# Shaping an antibody against a thymidylate synthase

The target is a thymidylate synthase from Flavobacteriaceae, possibly a single domain of it: MKKSYNTPYGLMECYENYLVFHLASDGVTGEASKEILSFAMKHYVNRKYVFIASRKFASPISPSAYKAINPKYMVGLAIVSESDAVKKEAYNEQGLFNGAFSYFKTIAEAEDWANTVVRKS

The starting binder is an antibody Fv: VH: EVQLVESGGGLVQPGGSLRLSCAASGFTLSDYFMHWVRQAPGKGLEWVASILPPRDLISYADSVKGRFTISADTSKNTAYLQMNSLRAEDTAVYYCARADYPWRPGRPGAAGEGFGYWGQGTLVTVSS VL: DIQMTQSPSSLSASVGDRVTITCRASQSVSNWLAWYQQKPGKAPKLLIYSATSLQSGVPSRFSGSRSGTDFTLTISSLQPEDFATYYCQQLFDSVRTFGQGTKVEIK

Modelled complex:
């Protein structure tokens, strides 16, 4: 782990090839989504990474937030939760992301996947 | 009642090693960021290391990176600072501190996780 | 790393004076700044968290404020027990940097 940040939206842990964002429980609005992605982009300037979103709640990410993603650098998105409701929302979001997308029950599984995604991209 | 008790300080020669302990009571150590902060005689506070046990999320000051290792034993409710390759400039009182709020996934972050609880410190003297 | 610069390094004041201590961050730290008081031979005590929030049990004469990257601790009416060294600390990133400290002495 290289660095972490206490953002208004949760703890963002930054690693070499991926970040783990522990999202706060109040859901993710369109403005919040854009700000969350901006923290990631500021840390990973000109580097490929996977965004691992750890969610405890079913909350869709705004479609407009996906427009702010630079797919050259944010090459993967993983949703992590033990919640079946979150799993269902993740599948509904899959078509909005133009890159590698997956769902996992544990952060460890997502971390292993993220390293593979960055190597292949 | 939250208590933090440091132990393990003492006199050690340059190049030597020492392990500090921070025994916690009144709370579950694994719920919180735990910190080590040091203060050289007559000097200001210097943050040394932090750990969040459930995530094994660890950070170090550049001045100690590669020489010091922070760890936690949740079964003993105790945090540790292993200090290797000690130098004269490591001479300080070492404080253990706890974040003011517990960290939990999905809870709004403990923004500004001020160090709300401190031990009374343990003195480390590195001298030949 | 984020640098935290306190000023002044020391000051002398009389009981009843309004005291202001400043802390400047080298980059934005949002509101994630804490203020501590430390008396000789004692561990630090948290006074202010999140730039402006008063810690439980801290007298209301203490207050914090933020303007961009500039942070201020104010003691509205200095008391004899307030002579101490004061530290700011940024808590935005994982390198939890303290300022150098400000010693407040009673005239």
């Amino acid at each position: 782990m290289k660095k972490s940040y206490n953002t208004p939206y949760g703890l963002m842990e930054c690693y070499e090839n991926y970040l783990v964002f522990h999202l706060a429980s109040d859901g993710v609005t369109g403005e919040a989504s854009k700000e969350i992605l901006s923290f990631a982009m500021k840390h990973y300037v000109n580097r490929k990474y996977v965004f691992i979103a750890s969610r405890k709640f079913a909350s869709p990410i705004s479609p407009s937030a996906y427009k702010a993603i630079n797919p050259k650098y944010m090459v993967g998105l993983a949703i992590v939760s033990e919640s079946d409701a979150v799993k269902k929302e993740a599948y509904n979001e899959q078509g909005l992301f133009n890159g590698a997308f997956s769902y996992f029950k544990t952060i460890a599984e997502a971390e292993d996947w993220a390293n593979t995604v960055v190597r292949k991209s | 009642e939250v208590q933090l008790v440091e132990s393990g300080g003492g006199l050690v020669q340059p190049g030597g090693s020492l392990r500090l302990s921070c025994a916690a009571s009144g709370f579950t150590l694994s719920d919180y960021f735990m910190h080590w902060v040091r203060q050289a005689p007559g000097k200001g506070l210097e943050w040394v290391a932090s750990i969040l046990p459930p995530r094994d999320l660890i950070s170090y000051a550049d001045s100690v990176k590669g020489r010091f290792t922070i760890s936690a034993d949740t079964s003993k409710n105790t945090a540790y600072l292993q200090m290797n390759s000690l130098r004269a400039e490591d001479t300080a009182v070492y404080y253990c501190a706890r974040a003011d709020y517990p960290w939990r996934p999905g809870r709004p972050g403990a923004a500004g996780e001020g160090f709300g609880y401190w031990g009374q410190g343990t003195l480390v003297t590195v001298s030949s | 790393d984020i640098q935290m610069t306190q000023s002044p390094s020391s000051l002398s004041a009389s009981v009843g004076d309004r005291v202001t201590i400043t802390c400047r961050a080298s980059q934005s730290v949002s509101n994630w700044l804490a203020w501590y008081q430390q008396k000789p031979g004692k561990a630090p005590k948290l006074l202010i968290y999140s730039a402006t929030s008063l810690q439980s049990g801290v007298p209301s004469r203490f207050s914090g404020s933020r303007s961009g990257t500039d942070f201020t601790l104010t003691i509205s009416s200095l008391q004899p027990e307030d002579f101490a060294t004061y530290y700011c600390q940024q808590l935005f990133d994982s390198v939890r940097t303290f300022g150098q400290g400000t010693k407040v002495e009673i005239k």

Numbering runs sequentially along each chain, with no antibody scheme applied. All structures and binding effects here come from computation, with nothing measured in a laboratory.

The site has two neighbouring parts. The light chain meets the target's N-terminal strand and the loop after it, from Lys3 to Pro8, with CDR-L3 pairing backbone to backbone. The heavy chain covers target Leu11, Glu13 and His22 and reaches the loop at Ser25. Each step alters the baseline, the best design so far, and is compared with it.

## The N-terminal strand and the Leu11 patch

Q: What do light-chain L91S and S94T do together in CDR-L3?

A: Predicted affinity is far lower, so the starting design remains the baseline. There, the backbone of light-chain Leu91 hydrogen-bonds to target Asn6, and light-chain Ser94 pairs with target Ser4. The variant cannot be placed reliably on the target, leaving no new contacts to compare. Disturbed strand pairing is possible, but neither change can be blamed alone.

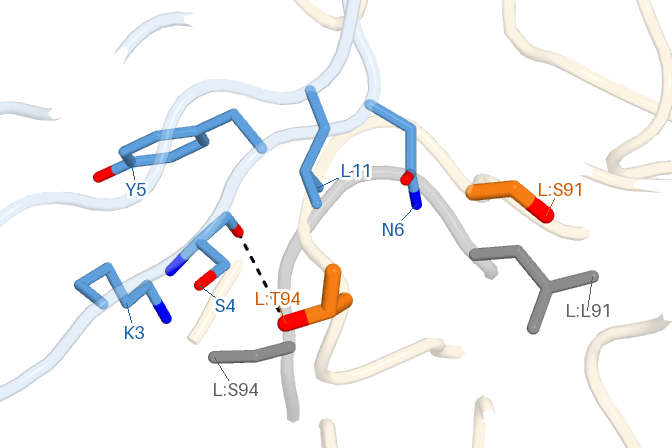
Light-chain L91S and S94T near target Ser4, Tyr5 and Asn6, with old side chains gray, new ones orange and target residues blue. In every panel, a dashed line is a polar contact in that particular model; the text counts only contacts that most of the models share.

Q: How does heavy-chain W103R in CDR-H3 fare?

A: It gives far lower predicted affinity and is dropped. Heavy-chain Trp103 rests against target Leu11 and His22, while the arginine variant has no dependable modelled position. This patch probably suits a broad aromatic ring better than a flexible, charged side chain.

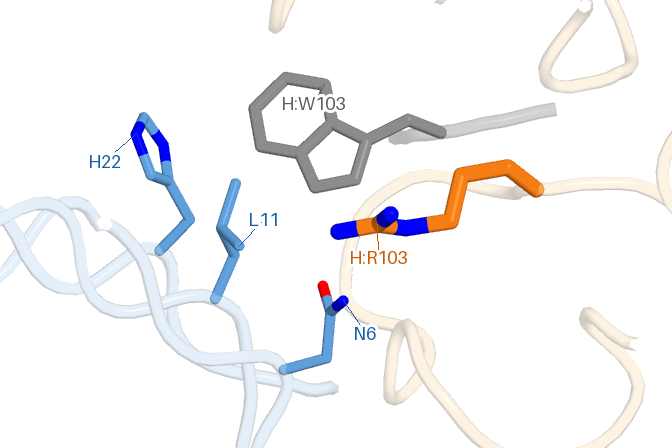
Heavy-chain W103R with target Asn6, Leu11 and His22.

Q: What follows from heavy-chain R104Y in CDR-H3 with light-chain S94D?

A: Predicted affinity is higher, and both changes enter the baseline. Neither residue at heavy-chain 104 holds a steady target contact. Light-chain Asp94 keeps the pairing with target Ser4, adds a hydrogen bond to it, and forms a salt bridge with target Lys3. Packing also grows at target Thr7, Pro8 and Leu11. The new charge pair is a plausible cause, though the two changes are not tested apart.

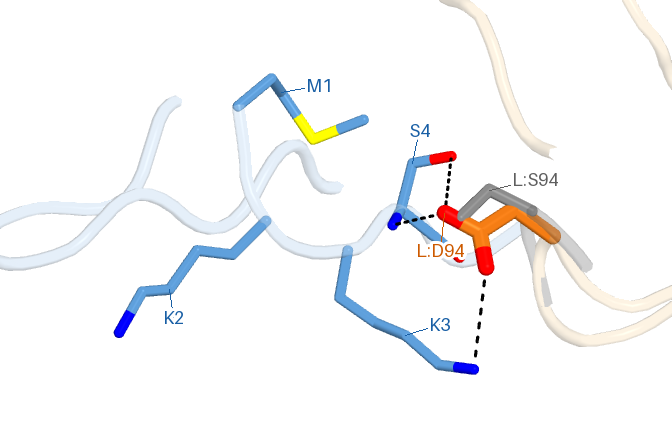
Light-chain S94D beside target Lys3 and Ser4.

## The Ser25 loop and the Asn6 region

Q: What is the effect of heavy-chain G109E in CDR-H3?

A: Lower predicted affinity results, so glycine stays. Heavy-chain Gly109 only grazes target Thr7, Pro8, Ala24 and Asp26, and glutamate finds no lasting partner. Heavy-chain Pro108 gains contact with target Ala24, but heavy-chain Gly106 loses a backbone hydrogen bond to target Ser25. A larger, acidic residue near target Asp26 may shift the loop.

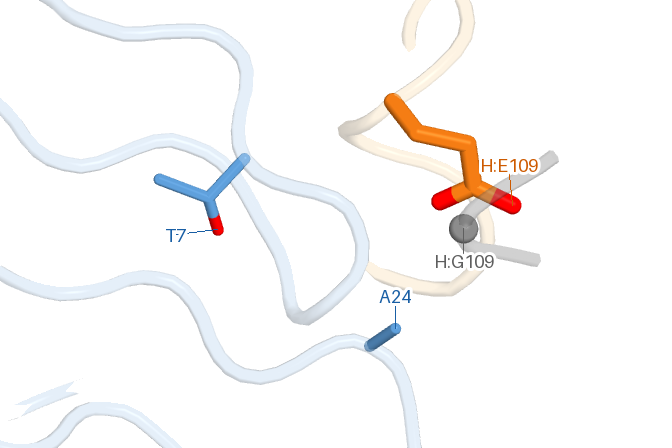
Heavy-chain G109E near target Thr7 and Ala24, with the old binder overlaid on the new pose.

Q: What happens with light-chain W32Q in CDR-L1 and L91W in CDR-L3?

A: Predicted affinity is far higher, and both are carried forward. Light-chain Gln32 still hydrogen-bonds to the backbone of target Asn6 and touches Pro8, but gives up tryptophan's packing against Asn6 and Thr7. Light-chain Trp91 makes the same backbone bond as leucine. Farther away, the backbone of heavy-chain Ala110 gains a hydrogen bond to target Asp26. The loops may settle better together, but these contacts do not fully explain so large a gain.

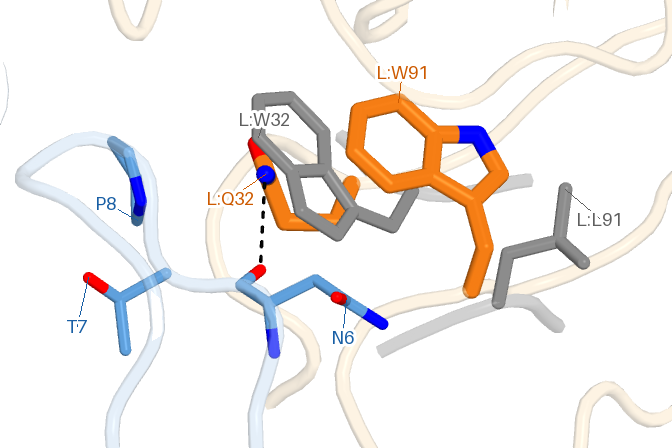
Light-chain W32Q and L91W with target Asn6, Thr7 and Pro8.

## CDR-H2 and the surrounding loops

Q: How do heavy-chain R55Y and L57F in CDR-H2 compare with the baseline?

A: The pair has lower predicted affinity and is set aside. Heavy-chain Arg55 forms a salt bridge with target Glu13, and both hydrogen-bonds to and lies against target His22. Tyrosine keeps none of this. Heavy-chain Phe57 covers target Leu11 and Glu13 as leucine does, but misses Met1. Losing arginine's contacts is the likelier cost, although this step cannot separate the changes.

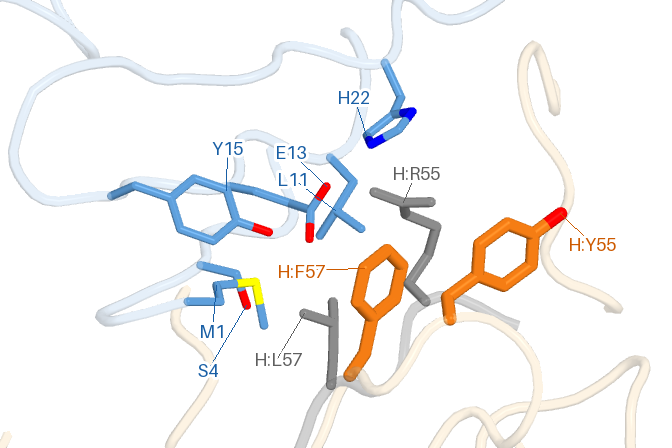
Heavy-chain R55Y and L57F with target Leu11, Glu13 and His22.

Q: What does light-chain R96I do in CDR-L3?

A: Predicted affinity is about the same, and the baseline stands. Light-chain Arg96 only brushes target Asn6, and isoleucine has no steady contact. Light-chain Asp94 gains a hydrogen bond to target Ser4, while light-chain Asp93 loses packing against target Lys3 and Tyr5. Position 96 appears peripheral.

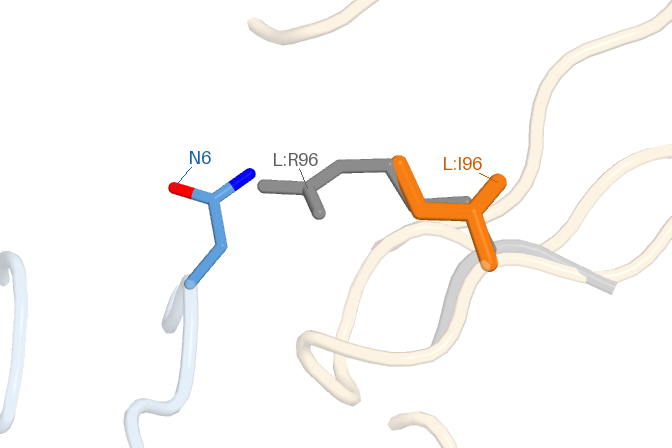
Light-chain R96I near target Asn6.

Q: What comes of heavy-chain A110M in CDR-H3 with light-chain S30K in CDR-L1?

A: There is little difference in predicted affinity, so neither is kept. Heavy-chain Met110 retains the backbone bond to target Asp26 and adds packing there. Light-chain Lys30 keeps serine's contact with target Pro8, reaches Phe39 and forms a salt bridge with Glu35. The extra contacts do not explain the level result; perhaps ordering and desolvating long side chains offsets them.

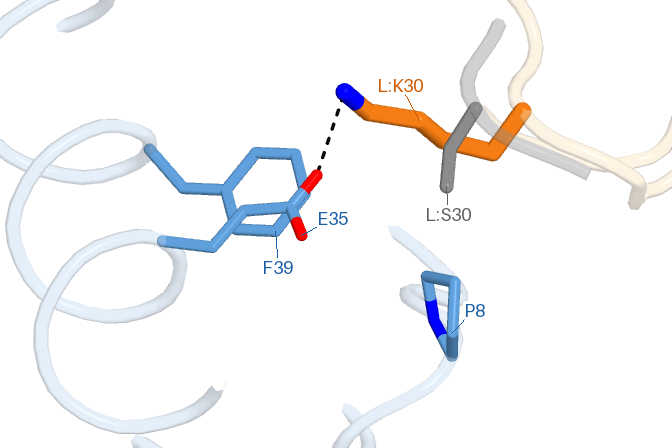
Light-chain S30K with target Pro8, Glu35 and Phe39.

Q: How does heavy-chain E113Y in CDR-H3 affect the design?

A: It leaves predicted affinity essentially unchanged, and glutamate stays. Both side chains lie against target Asn6, so the ring seems to add nothing useful.

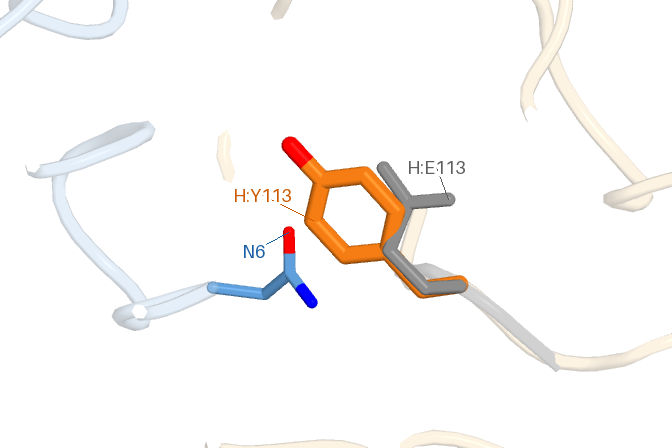
Heavy-chain E113Y beside target Asn6.

Q: What about heavy-chain G106Q in CDR-H3 with light-chain W91Q?

A: Predicted affinity is similar, and the baseline holds. Light-chain Gln91 preserves the backbone bond to target Asn6. Heavy-chain Gln106 trades glycine's hydrogen bonds with target Ser25 for contact with Gly10, and CDR-H3 also loses bonds to target Asp26 and contact with Lys56. In return, heavy-chain Phe33 meets target Leu11, and heavy-chain Tyr104 engages target His22 and Leu23. The gains and losses may roughly cancel.

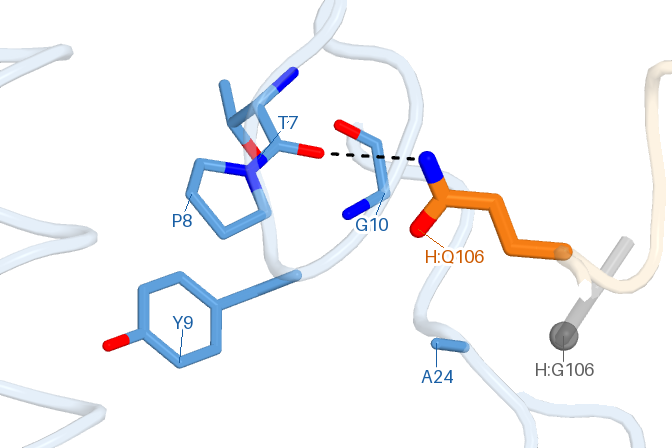
Heavy-chain G106Q near target Gly10 and Ala24, with the old binder overlaid on the new pose.

Q: What does heavy-chain R55Q do in CDR-H2?

A: Predicted affinity is far lower, so arginine remains. Glutamine holds neither target Glu13 nor His22. Heavy-chain Trp103 also leaves target His22, and heavy-chain Glu113 leaves target Asn6. With both tyrosine and glutamine losing these contacts, position 55 appears to need arginine's reach and positive charge.

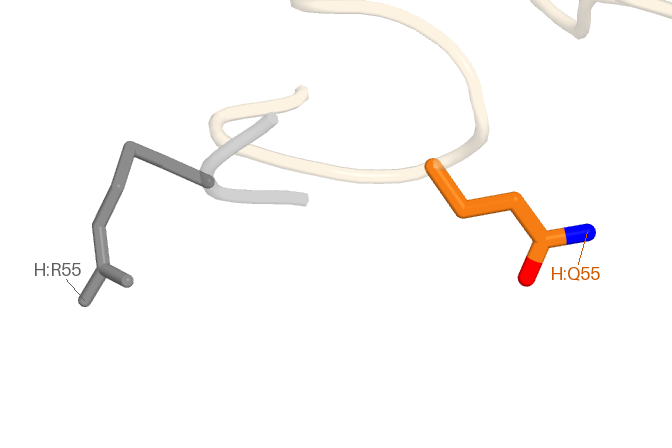
Heavy-chain R55Q, with the old binder overlaid on the new pose and no target residue near enough to draw.

## The light chain from Tyr5 to Pro8 of the target

Q: What results from heavy-chain P108T in CDR-H3 with light-chain Q32A?

A: This step lowers predicted affinity and is not kept. Heavy-chain Pro108 rests on target Asp26, whereas threonine merely skims Ser25. Light-chain Ala32 loses glutamine's hydrogen bond to the target Asn6 backbone and its contact with Pro8. Contacts elsewhere both appear and vanish. The shortened side chain, a looser CDR-H3, or both could be responsible.

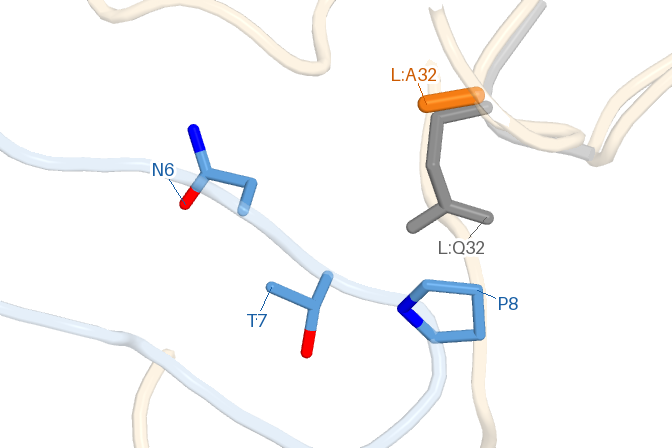
Light-chain Q32A with target Asn6, Thr7 and Pro8.

Q: How does light-chain W91T fare?

A: Predicted affinity is higher, and threonine joins the baseline. Like leucine, tryptophan and glutamine here, it bonds to target Asn6 through its backbone. Heavy-chain Asp56 gains a backbone hydrogen bond to target Lys2, and light-chain Asp94 gains a bond to target Ser4, while some packing at target Met1, Lys3 and Tyr5 is lost. The effect is probably indirect, through loop shape. Small size alone is a doubtful explanation, given the earlier pair containing serine.

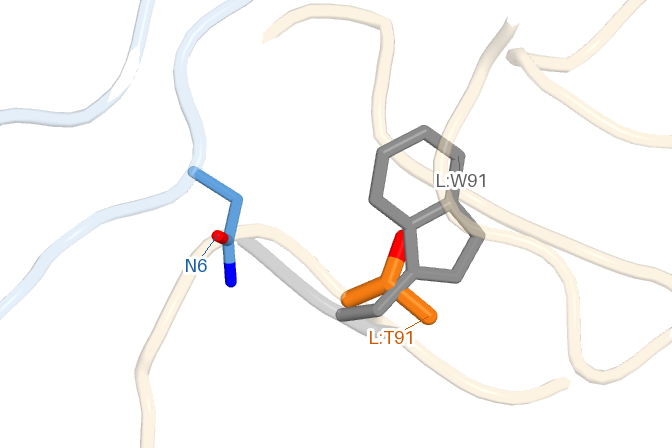
Light-chain W91T beside target Asn6.

Q: What do heavy-chain R107M in CDR-H3 and light-chain F92W in CDR-L3 do?

A: Together they give lower predicted affinity and are dropped. Either residue at heavy-chain 107 hardly reaches target Ala24 and Ser25. Light-chain Trp92 keeps phenylalanine's backbone pairing and its contacts with target Tyr5, Thr7 and Phe39, adding packing at Asn6. However, heavy-chain Pro105, Ala110 and Glu113 lose contacts with target Lys56, Asp26 and Asn6, respectively. Either change might unsettle CDR-H3.

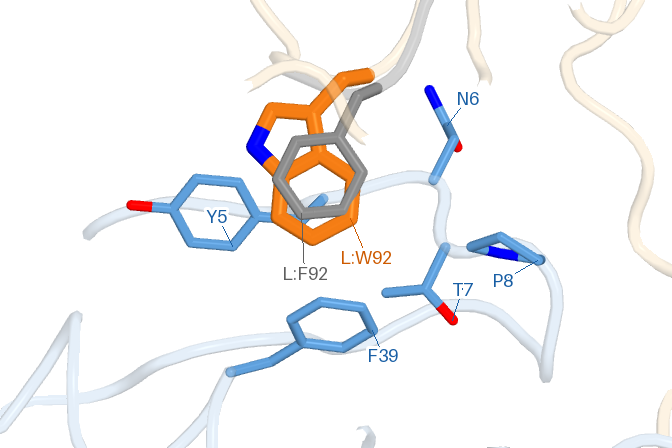
Light-chain F92W with target Tyr5, Asn6, Thr7 and Phe39.

## The whole interface

The best design carries heavy-chain R104Y and light-chain W32Q, L91T and S94D. Its predicted affinity is far higher than the starting design's, and its interface is modelled with confidence.

Its sequence is: VH: EVQLVESGGGLVQPGGSLRLSCAASGFTLSDYFMHWVRQAPGKGLEWVASILPPRDLISYADSVKGRFTISADTSKNTAYLQMNSLRAEDTAVYYCARADYPWYPGRPGAAGEGFGYWGQGTLVTVSS VL: DIQMTQSPSSLSASVGDRVTITCRASQSVSNQLAWYQQKPGKAPKLLIYSATSLQSGVPSRFSGSRSGTDFTLTISSLQPEDFATYYCQQTFDDVRTFGQGTKVEIK

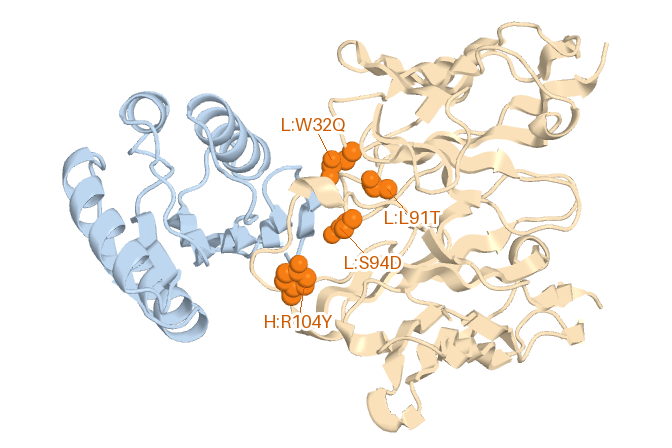
The final complex, with the target pale blue, the binder pale orange and side chains that differ from the start as orange spheres.

On the heavy chain, the predictions favor long, positive Arg55 against target Glu13 and His22, and aromatic Trp103 over target Leu11 and His22. They also favor glycine over glutamate at heavy-chain 109, whose backbone bonds to target Asp26.

On the light chain, they favor CDR-L3 backbone pairing with target Ser4 and Asn6. The best combination has threonine at 91, phenylalanine at 92 against target Tyr5 and Phe39, aspartate at 94 beside target Lys3, and a hydrogen-bonding glutamine at 32. The support for those last three comes from paired changes.

Above all, the predictions argue against removing the charge at heavy-chain 55 or placing arginine at heavy-chain 103. Larger side chains tried at the rim bring no clear predicted benefit, even when they add contacts.